User: The target is a bacterial phasin domain-containing protein, or possibly one domain of it, and the binder is a nanobody.

Target sequence: MPTHAELATSLLVDAAEFFRTLAEQNEPLREQMTENANVFEQMAELLLKNPTGDLDGAKLADLAGKLLKDSATFFNTLAEQNEPIRKMMMENASVYIKIADLLMKNPLGEINAS

Starting binder: QVQLQESGGGLVQPGGSLRLSCAASGFPAELYKMSWVRQAPGEGREWVSSITYFDLNTFYAKSVKGRFTIARDNVKNTLYLLMDSLKSDDTAVYYCAKREVTTGGMKYSWGQGTQVTVSS

Predicted starting complex, target first:
């Protein structure tokens, strides 16, 4: 069974891939989206190596959880602006928030298949 | 141990349909990104379709979009590829893959494959 940290790592990686896709398709956003992708990939690696660790006095789980929640906010903004993808973006945002909460409460907890 | 077993391939006429199955064991497939990848004779592997954790997102290669459907049955822990309107170009061995995120990058666990032959 994957831990909350392992699943959160997968979400961070997927968000980074999404940001890289946006960077490739939207020249004005390229630099910002590329940097976002780099940050998410770095956080994914740190979290996977040491789920209960700290960075500069903050728990990695709390930092990673904040990145997931920021992604959810971004997904909801896209949903508001783009009716054809609204349902998909809202569902992604909901999942990101749920996993962020689980991660921040207990990074070593396990996901049961629903 | 992670195991993936594809089945459901066969010989079919152009325009026909098939459903491929990938039975997963050793892990809950619904919690991982799963993919179908195919390899035609003499070609490299070609990504076909993916489904992410919780059936959240599905993705398709342009060559199959509108004809193929990826799905997952969480009770059976089984991934499916529903193939309609098959063409001779779809002839290939079809593999099921699980993405694993590691500290060294992405790694994929593969099944043995199932042959699909579309014969005119």
């Amino acid at each position: 069974m994957p831990t909350h940290a392992e699943l959160a790592t997968s979400l961070l990686v997927d968000a980074a891939e999404f940001f890289r896709t946006l960077a490739e398709q939207n020249e004005p956003l390229r630099e910002q989206m590329t940097e976002n992708a780099n940050v998410f990939e770095q956080m994914a690696e740190l979290l996977l190596k040491n789920p209960t660790g700290d960075l500069d006095g903050a728990k990695l789980a709390d930092l990673a959880g904040k990145l997931l929640k920021d992604s959810a906010t971004f997904f909801n903004t896209l949903a508001e602006q783009n009716e054809p993808i609204r349902k998909m973006m809202m569902e992604n945002a909901s999942v990101y928030i749920k996993i962020a909460d689980l991660l921040m409460k207990n990074p070593l907890g396990e996901i049961n298949a629903s | 141990q992670v195991q993936l077993q594809e089945s459901g391939g066969g010989l079919v006429q152009p325009g026909g349909s098939l459903r491929l199955s990938c039975a997963a064991s050793g892990f809950p497939a619904e919690l991982y990104k799963m993919s179908w990848v195919r390899q035609a004779p003499g070609e490299g592997r070609e990504w076909v379709s993916s489904i992410t954790y919780f059936d959240l997102n599905t993705f398709y290669a342009k060559s199959v979009k509108g004809r193929f459907t990826i799905a997952r049955d969480n009770v059976k822990n089984t991934l499916y590829l529903l193939m309609d309107s098959l063409k001779s170009d779809d002839t290939a061995v079809y593999y099921c893959a699980k993405r694993e995120v590691t500290t060294g990058g992405m790694k994929y666990s593969w099944g043995q494959g199932t042959q699909v032959t579309v014969s005119s």

Where do they meet?

Reply: The site is mostly helical. It includes the target's acidic Asp14 and Glu17, a stretch from Glu91 to Ile99, and loop residues near both ends of the chain. Numbering is sequential along each chain and follows no antibody scheme. All structures here are computer models, and all binding outcomes are predicted from them, not measured.

User: If we change the binder's arginine 99 to tyrosine, is it predicted to hold the target any differently?

Reply: Yes, it loses much of its predicted hold. Arg99, in the binder's CDR3 loop, forms a salt bridge with target Asp14, and the variant has no reliable bound position. Tyrosine is neutral, so the loss of charge pairing is a likely cause.

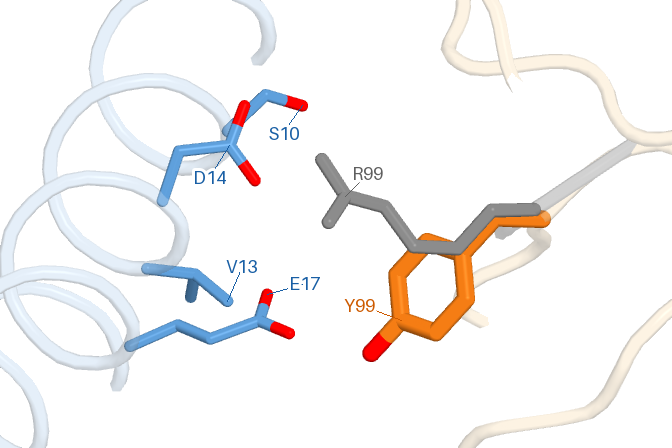
Arginine 99 to tyrosine is laid onto the earlier pose, with the old side chain gray, the new one orange, and target Ser10, Val13, Asp14 and Glu17 blue. These views use one predicted model apiece and draw its polar contacts as dashes; the discussion ignores those that don't recur across predictions.

User: Could glutamate 30 to glutamine, with arginine 99 to histidine, boost predicted affinity?

Reply: No, expected affinity falls far below that of the start, and the binder cannot be placed with confidence. Its Glu30 has no steady target contact, whereas the shorter, mostly neutral histidine probably cannot replace arginine opposite target Asp14. The two effects are not separated here.

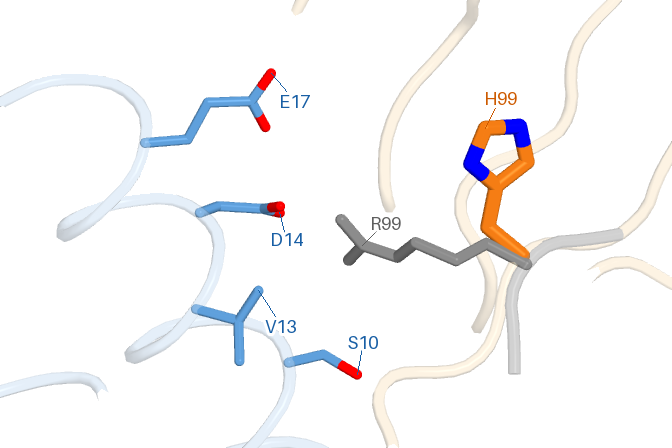
Arginine 99 to histidine is laid onto the earlier pose beside target Ser10, Val13, Asp14 and Glu17.

User: True or false: glutamate 30 to leucine, with leucine 56 to tyrosine, gives weaker predicted binding than the start.

Reply: True, predicted binding is far weaker. The binder's Leu56, in CDR2, rests against target Glu91, Asn92 and Val95, and the variant finds no dependable fit. Tyrosine may be too bulky for that helix surface, though the substitution at binder position 30 could contribute.

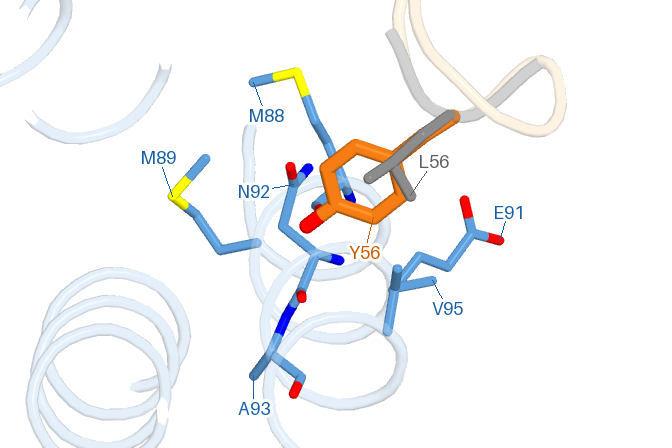
Leucine 56 to tyrosine is laid onto the earlier pose near target Met88, Glu91, Asn92 and Val95.

User: Does leucine 31 to phenylalanine make the binder stick better in the models?

Reply: Yes, it improves modelled binding. Leu31, in the binder's CDR1, touches target Pro2 and Ile111, and phenylalanine keeps both while adding Met1. The broader ring plausibly covers this nonpolar patch more fully. Elsewhere, binder Val101 gains contact with target Thr9, while binder Phe54 loses target Leu7. This becomes the best design so far.

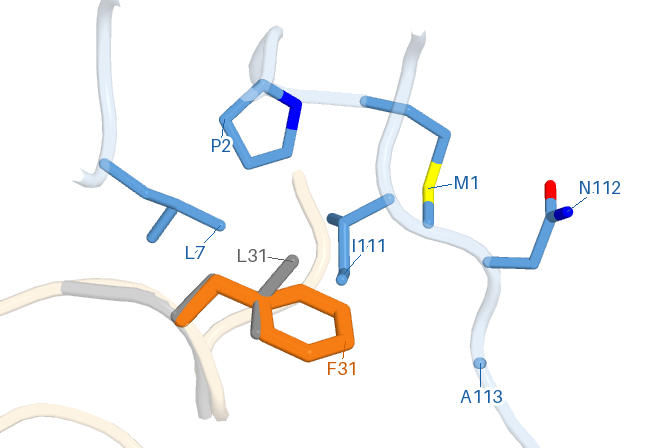
Leucine 31 to phenylalanine is shown among target Met1, Pro2, Leu7 and Ile111.

User: Briefly: tyrosine 53 to proline and predicted binding?

Reply: It improves predicted binding, so Pro53 is carried forward with Phe31. The binder's Tyr53, in CDR2, lies against target Ser10, Leu11 and Asp14 and hydrogen bonds to Asp14, while proline only grazes Ser10 and Asp14. However, binder Phe31 and Phe54 both gain target Leu7, and Phe54 also gains target Ile99, although binder Tyr32 eases off target Pro2. Proline may shape the loop so that nearby rings seat better, outweighing the lost hydrogen bond.

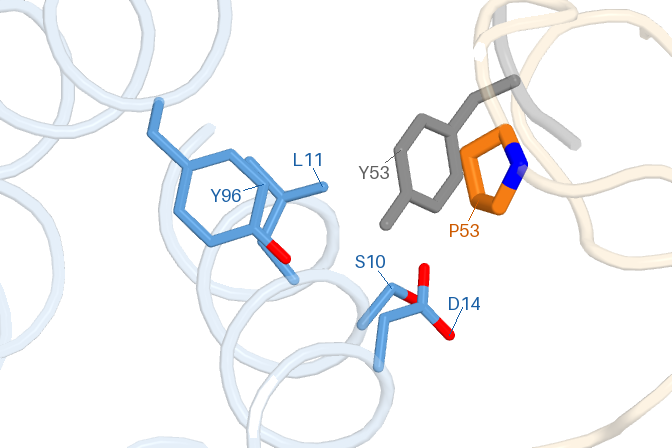
Tyrosine 53 to proline is shown with target Ser10, Leu11, Asp14 and Tyr96.

User: How does leucine 56 to phenylalanine look?

Reply: Poor: computed binding deteriorates sharply against the best design so far. Leucine's fit on target Glu91, Asn92 and Val95 gives way to an uncertain arrangement. Phenylalanine is also hydrophobic, which suggests that size or shape is the difficulty.

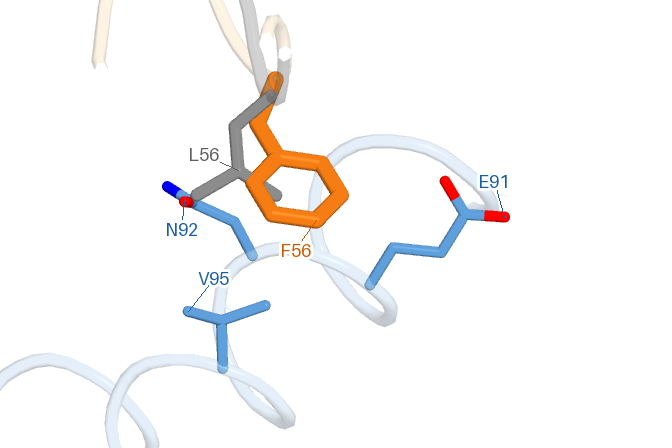
Leucine 56 to phenylalanine is shown with target Glu91, Asn92 and Val95.

User: If we make arginine 99 to tyrosine in the current design, does its predicted hold change?

Reply: Yes, it is again predicted to hold far less well. Here binder Arg99 forms salt bridges with both Asp14 and Glu17 of the target, and with tyrosine no convincing complex emerges. This acidic patch appears to need a positive partner in either background.

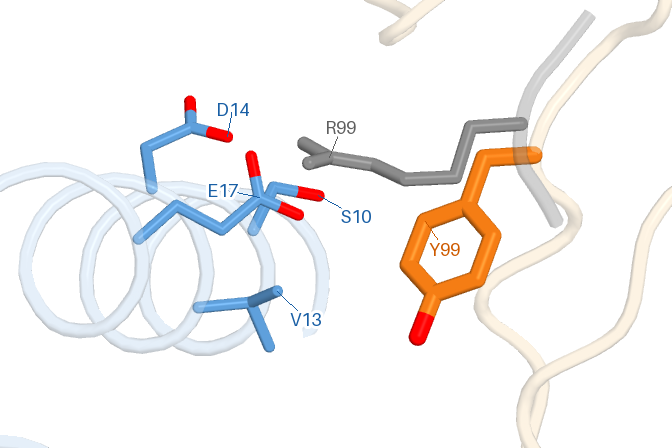
Arginine 99 to tyrosine is shown with target Ser10, Val13, Asp14 and Glu17.

User: Could proline 28 to alanine, with tyrosine 32 to arginine, raise the expected affinity?

Reply: No, expected affinity drops greatly. In the binder's CDR1, Pro28 leans on target Met1 and Tyr32 brushes target Pro2, but the variant has no trustworthy placement. Losing proline's rigidity or bringing a charge to a nonpolar patch could each be responsible.

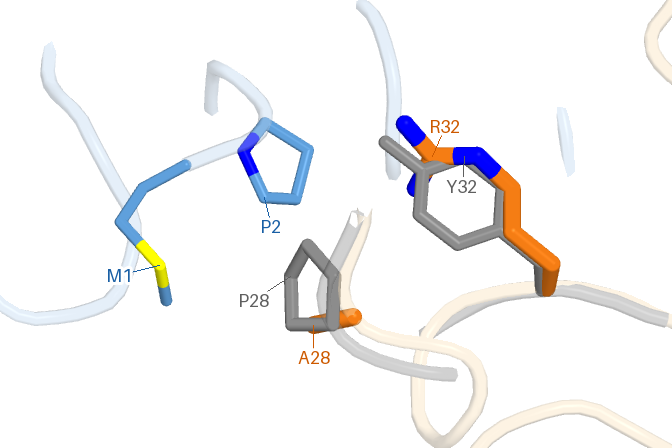
Proline 28 to alanine and tyrosine 32 to arginine are laid onto the earlier pose by target Met1 and Pro2.

User: True or false: tyrosine 32 to arginine, with methionine 106 to leucine, is predicted to bind less tightly than the best design so far.

Reply: True, it binds less tightly in the prediction. Binder Arg32 makes no lasting contact where tyrosine lightly meets target Pro2. In CDR3, Leu106 sits against target Val13 as methionine does. Either substitution could account for the decline.

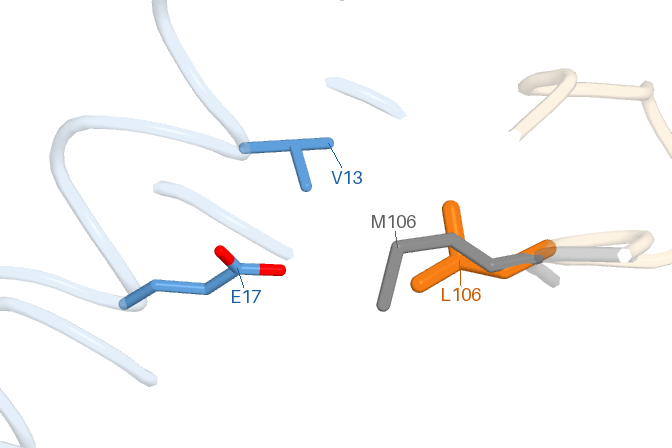
Methionine 106 to leucine is shown with target Val13 and Glu17.

User: Does proline 28 to isoleucine make the modelled binder stick better?

Reply: No, it makes modelled binding worse. Both side chains touch target Met1, so the contacts do not explain the result. Proline's constrained backbone may help hold CDR1 in shape.

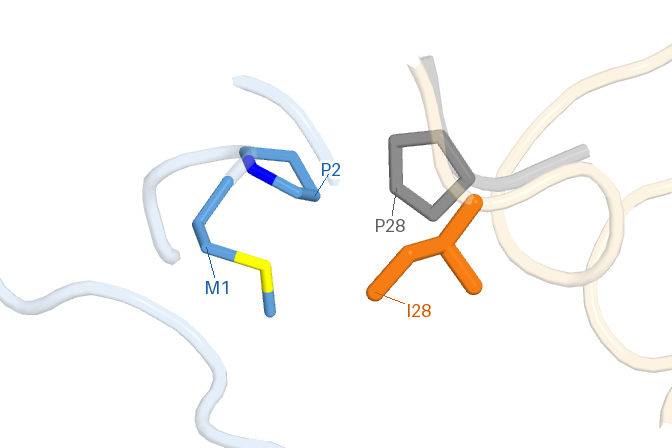
Proline 28 to isoleucine is shown with target Met1 and Pro2.

User: In short, what about valine 101 to threonine?

Reply: It has essentially no predicted effect, and the binder keeps Val101. Valine in this CDR3 position rests on target Thr9, while the similarly sized but more polar threonine skims target Glu6, Ser10 and Leu48. The exchange seems roughly even.

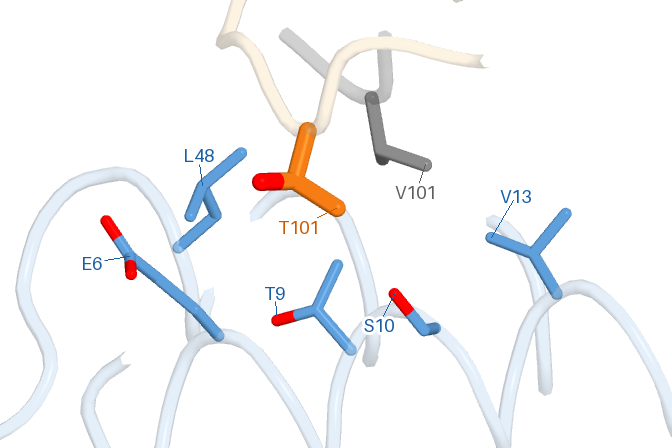
Valine 101 to threonine is shown with target Glu6, Thr9, Ser10, Val13 and Leu48.

User: How does threonine 52 to lysine, with threonine 102 to tryptophan, look?

Reply: Poor, with far weaker predicted binding. Binder Thr52 in CDR2 just reaches target Asp14, and Thr102 in CDR3 just reaches target Leu48. The variant has no clear docking position. Lysine might seem suited to an aspartate and tryptophan to a leucine, but both are much larger than threonine, and either may crowd the interface.

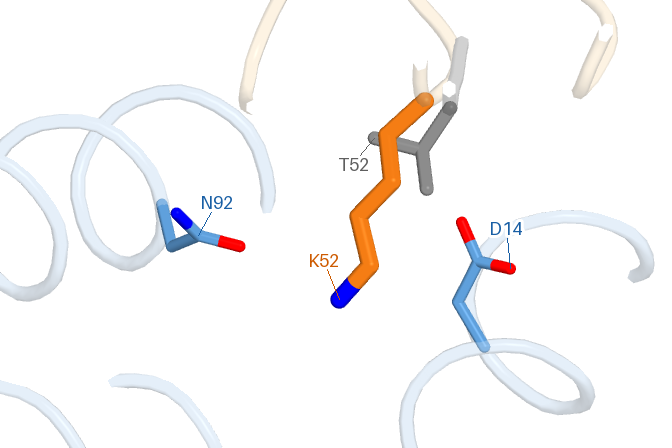
Threonine 52 to lysine is shown with target Asp14 and Asn92.

User: If we swap phenylalanine 31 to tyrosine, is the computed hold any different?

Reply: Not really; the computed hold is about the same, so Phe31 stays. Both rings contact target Met1, Pro2, Leu7 and Ile111, and tyrosine adds a hydrogen bond to target Asn112. That bond may only repay the cost of taking the hydroxyl out of water.

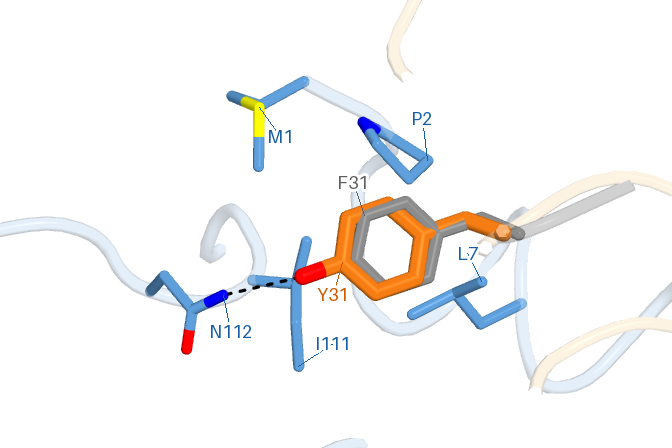
Phenylalanine 31 to tyrosine is shown with target Met1, Pro2, Leu7, Ile111 and Asn112.

User: Could proline 53 to lysine strengthen predicted binding?

Reply: No, it is predicted to weaken binding greatly. Binder Pro53 makes only glancing contact with target Ser10 and Asp14, yet with lysine the binder's position becomes uncertain. The loop shape that proline supports may matter more than a possible charge pair.

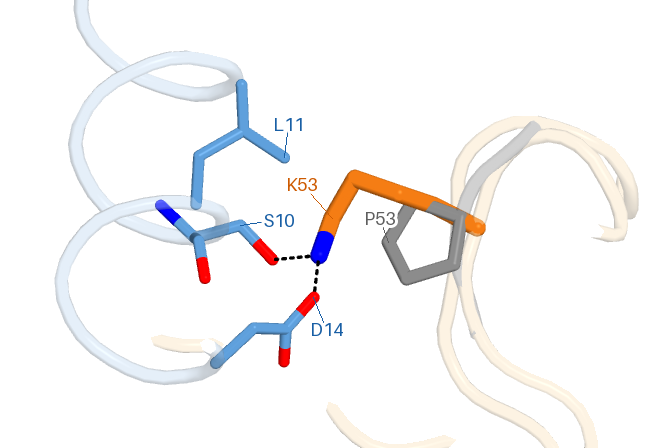
Proline 53 to lysine is shown with target Ser10, Leu11 and Asp14.

User: True or false: proline 53 to arginine lowers expected affinity relative to the best design so far.

Reply: True, expected affinity is far lower. Proline's light contacts again give way to an unresolved complex. Since the earlier tyrosine does allow a defined interface, bulk alone is an unlikely explanation, and a long, positively charged side chain seems particularly unsuitable here.

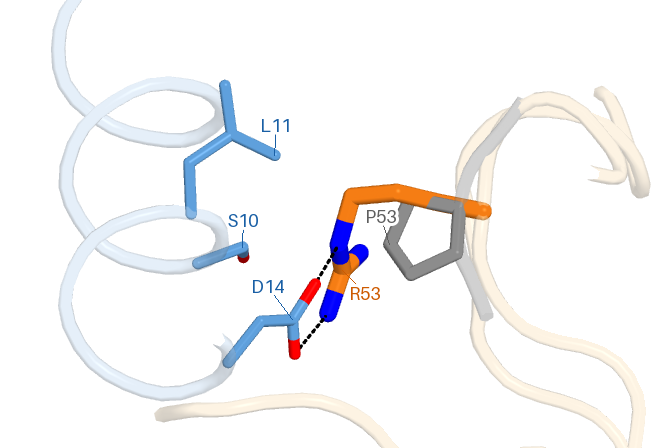
Proline 53 to arginine is shown with target Ser10, Leu11 and Asp14.

User: Does leucine 56 to valine help the binder stick in the predictions?

Reply: No, it makes predicted binding far worse. Valine still meets target Glu91, Asn92 and Val95, and binder Phe31 even gains target Ala113, so the contacts do not account for the loss. Taken with the aromatic variants, this suggests that leucine's particular length and branching matter.

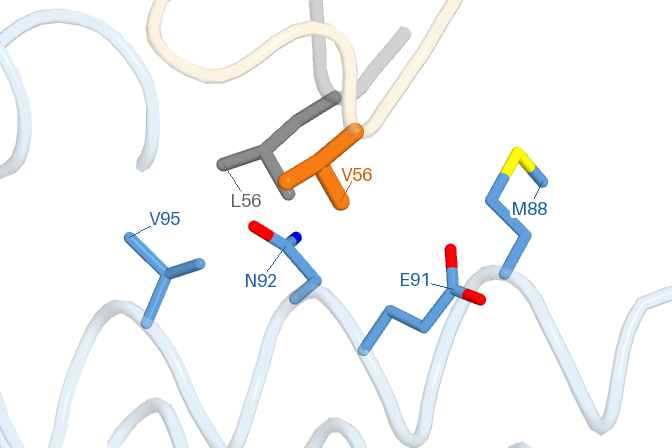
Leucine 56 to valine is shown with target Met88, Glu91, Asn92 and Val95.

User: Briefly: threonine 103 to methionine?

Reply: It improves computed binding, and Met103 joins the best design so far. In the binder's CDR3, Thr103 lies against target Leu48 and Lys49, which methionine touches only faintly. Meanwhile binder Val101 gains target Glu6 and Leu48, and binder Tyr32 settles back onto target Pro2. The benefit may therefore be indirect, through a change in how the loops sit.

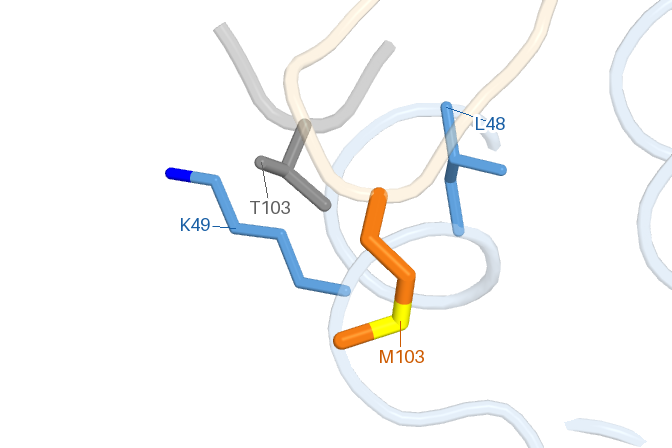
Threonine 103 to methionine is shown by target Leu48 and Lys49, with the old binder laid onto the new pose.

User: How does phenylalanine 31 to tyrosine, with lysine 107 to tyrosine, look?

Reply: Promising: predicted binding improves, and both substitutions are kept. Binder Tyr31 retains target Met1, Pro2 and Ile111 and adds a hydrogen bond to Asn112. Binder position 107, in CDR3, has no stable target contact with either side chain. Tyr31 alone makes little difference in an earlier step, which hints at a role for Tyr107, but that design lacks Met103, so the credit cannot be assigned.

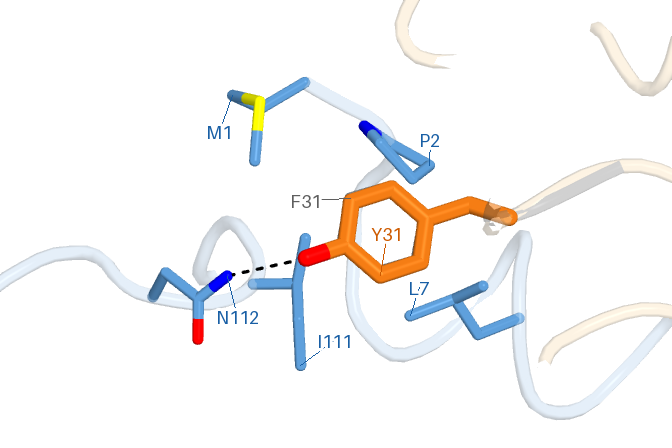
Phenylalanine 31 to tyrosine is shown among target Met1, Pro2, Leu7, Ile111 and Asn112.

User: Which design is best overall?

Reply: The one combining Tyr31, Pro53, Met103 and Tyr107. It is predicted to bind far better than the start, and its interface is modelled with confidence.

Its sequence is: QVQLQESGGGLVQPGGSLRLSCAASGFPAEYYKMSWVRQAPGEGREWVSSITPFDLNTFYAKSVKGRFTIARDNVKNTLYLLMDSLKSDDTAVYYCAKREVTMGGMYYSWGQGTQVTVSS

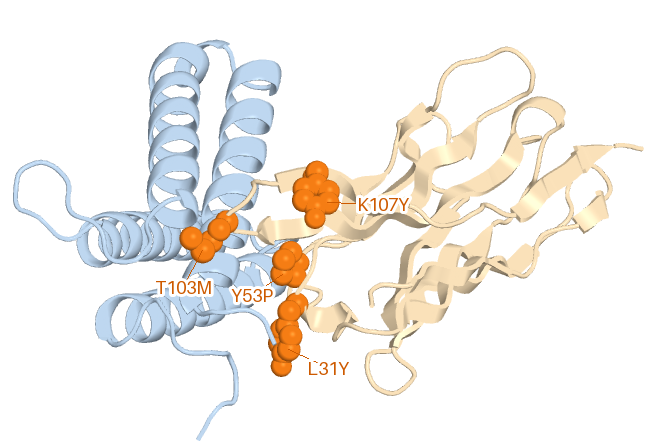
The whole final complex is shown with the target pale blue, the binder pale orange, and side chains that differ from the start as orange spheres.

User: What does this target want from a binder?

Reply: The predictions favor well-placed positive charges at the acidic helix, with binder Arg99 opposite target Asp14. Binder Lys33 also pairs with target Glu17, though no step varies it. They favor an aromatic ring at binder position 31 over target Met1, Pro2 and Ile111, flanked by binder Pro28 and Tyr32, and leucine at binder position 56 against target Glu91, Asn92 and Val95.

Around these, binder Phe54 covers target Leu7, Val95 and Ile99, and binder Asn57 hydrogen bonds to target Asn92, both also unvaried. Binder Thr52 meets target Asp14, Val101 meets target Glu6, Thr9 and Leu48, and Met106 meets target Val13. Proline at binder position 53 and methionine at 103 are favored despite little direct contact, perhaps because they help other residues fit.

In the binder, the predictions argue against tyrosine at 99, phenylalanine or valine at 56, lysine or arginine at 53, and isoleucine at 28. Histidine at 99, tyrosine at 56, arginine at 32 and large side chains at 52 and 102 also look unfavorable, though that evidence comes only from paired substitutions.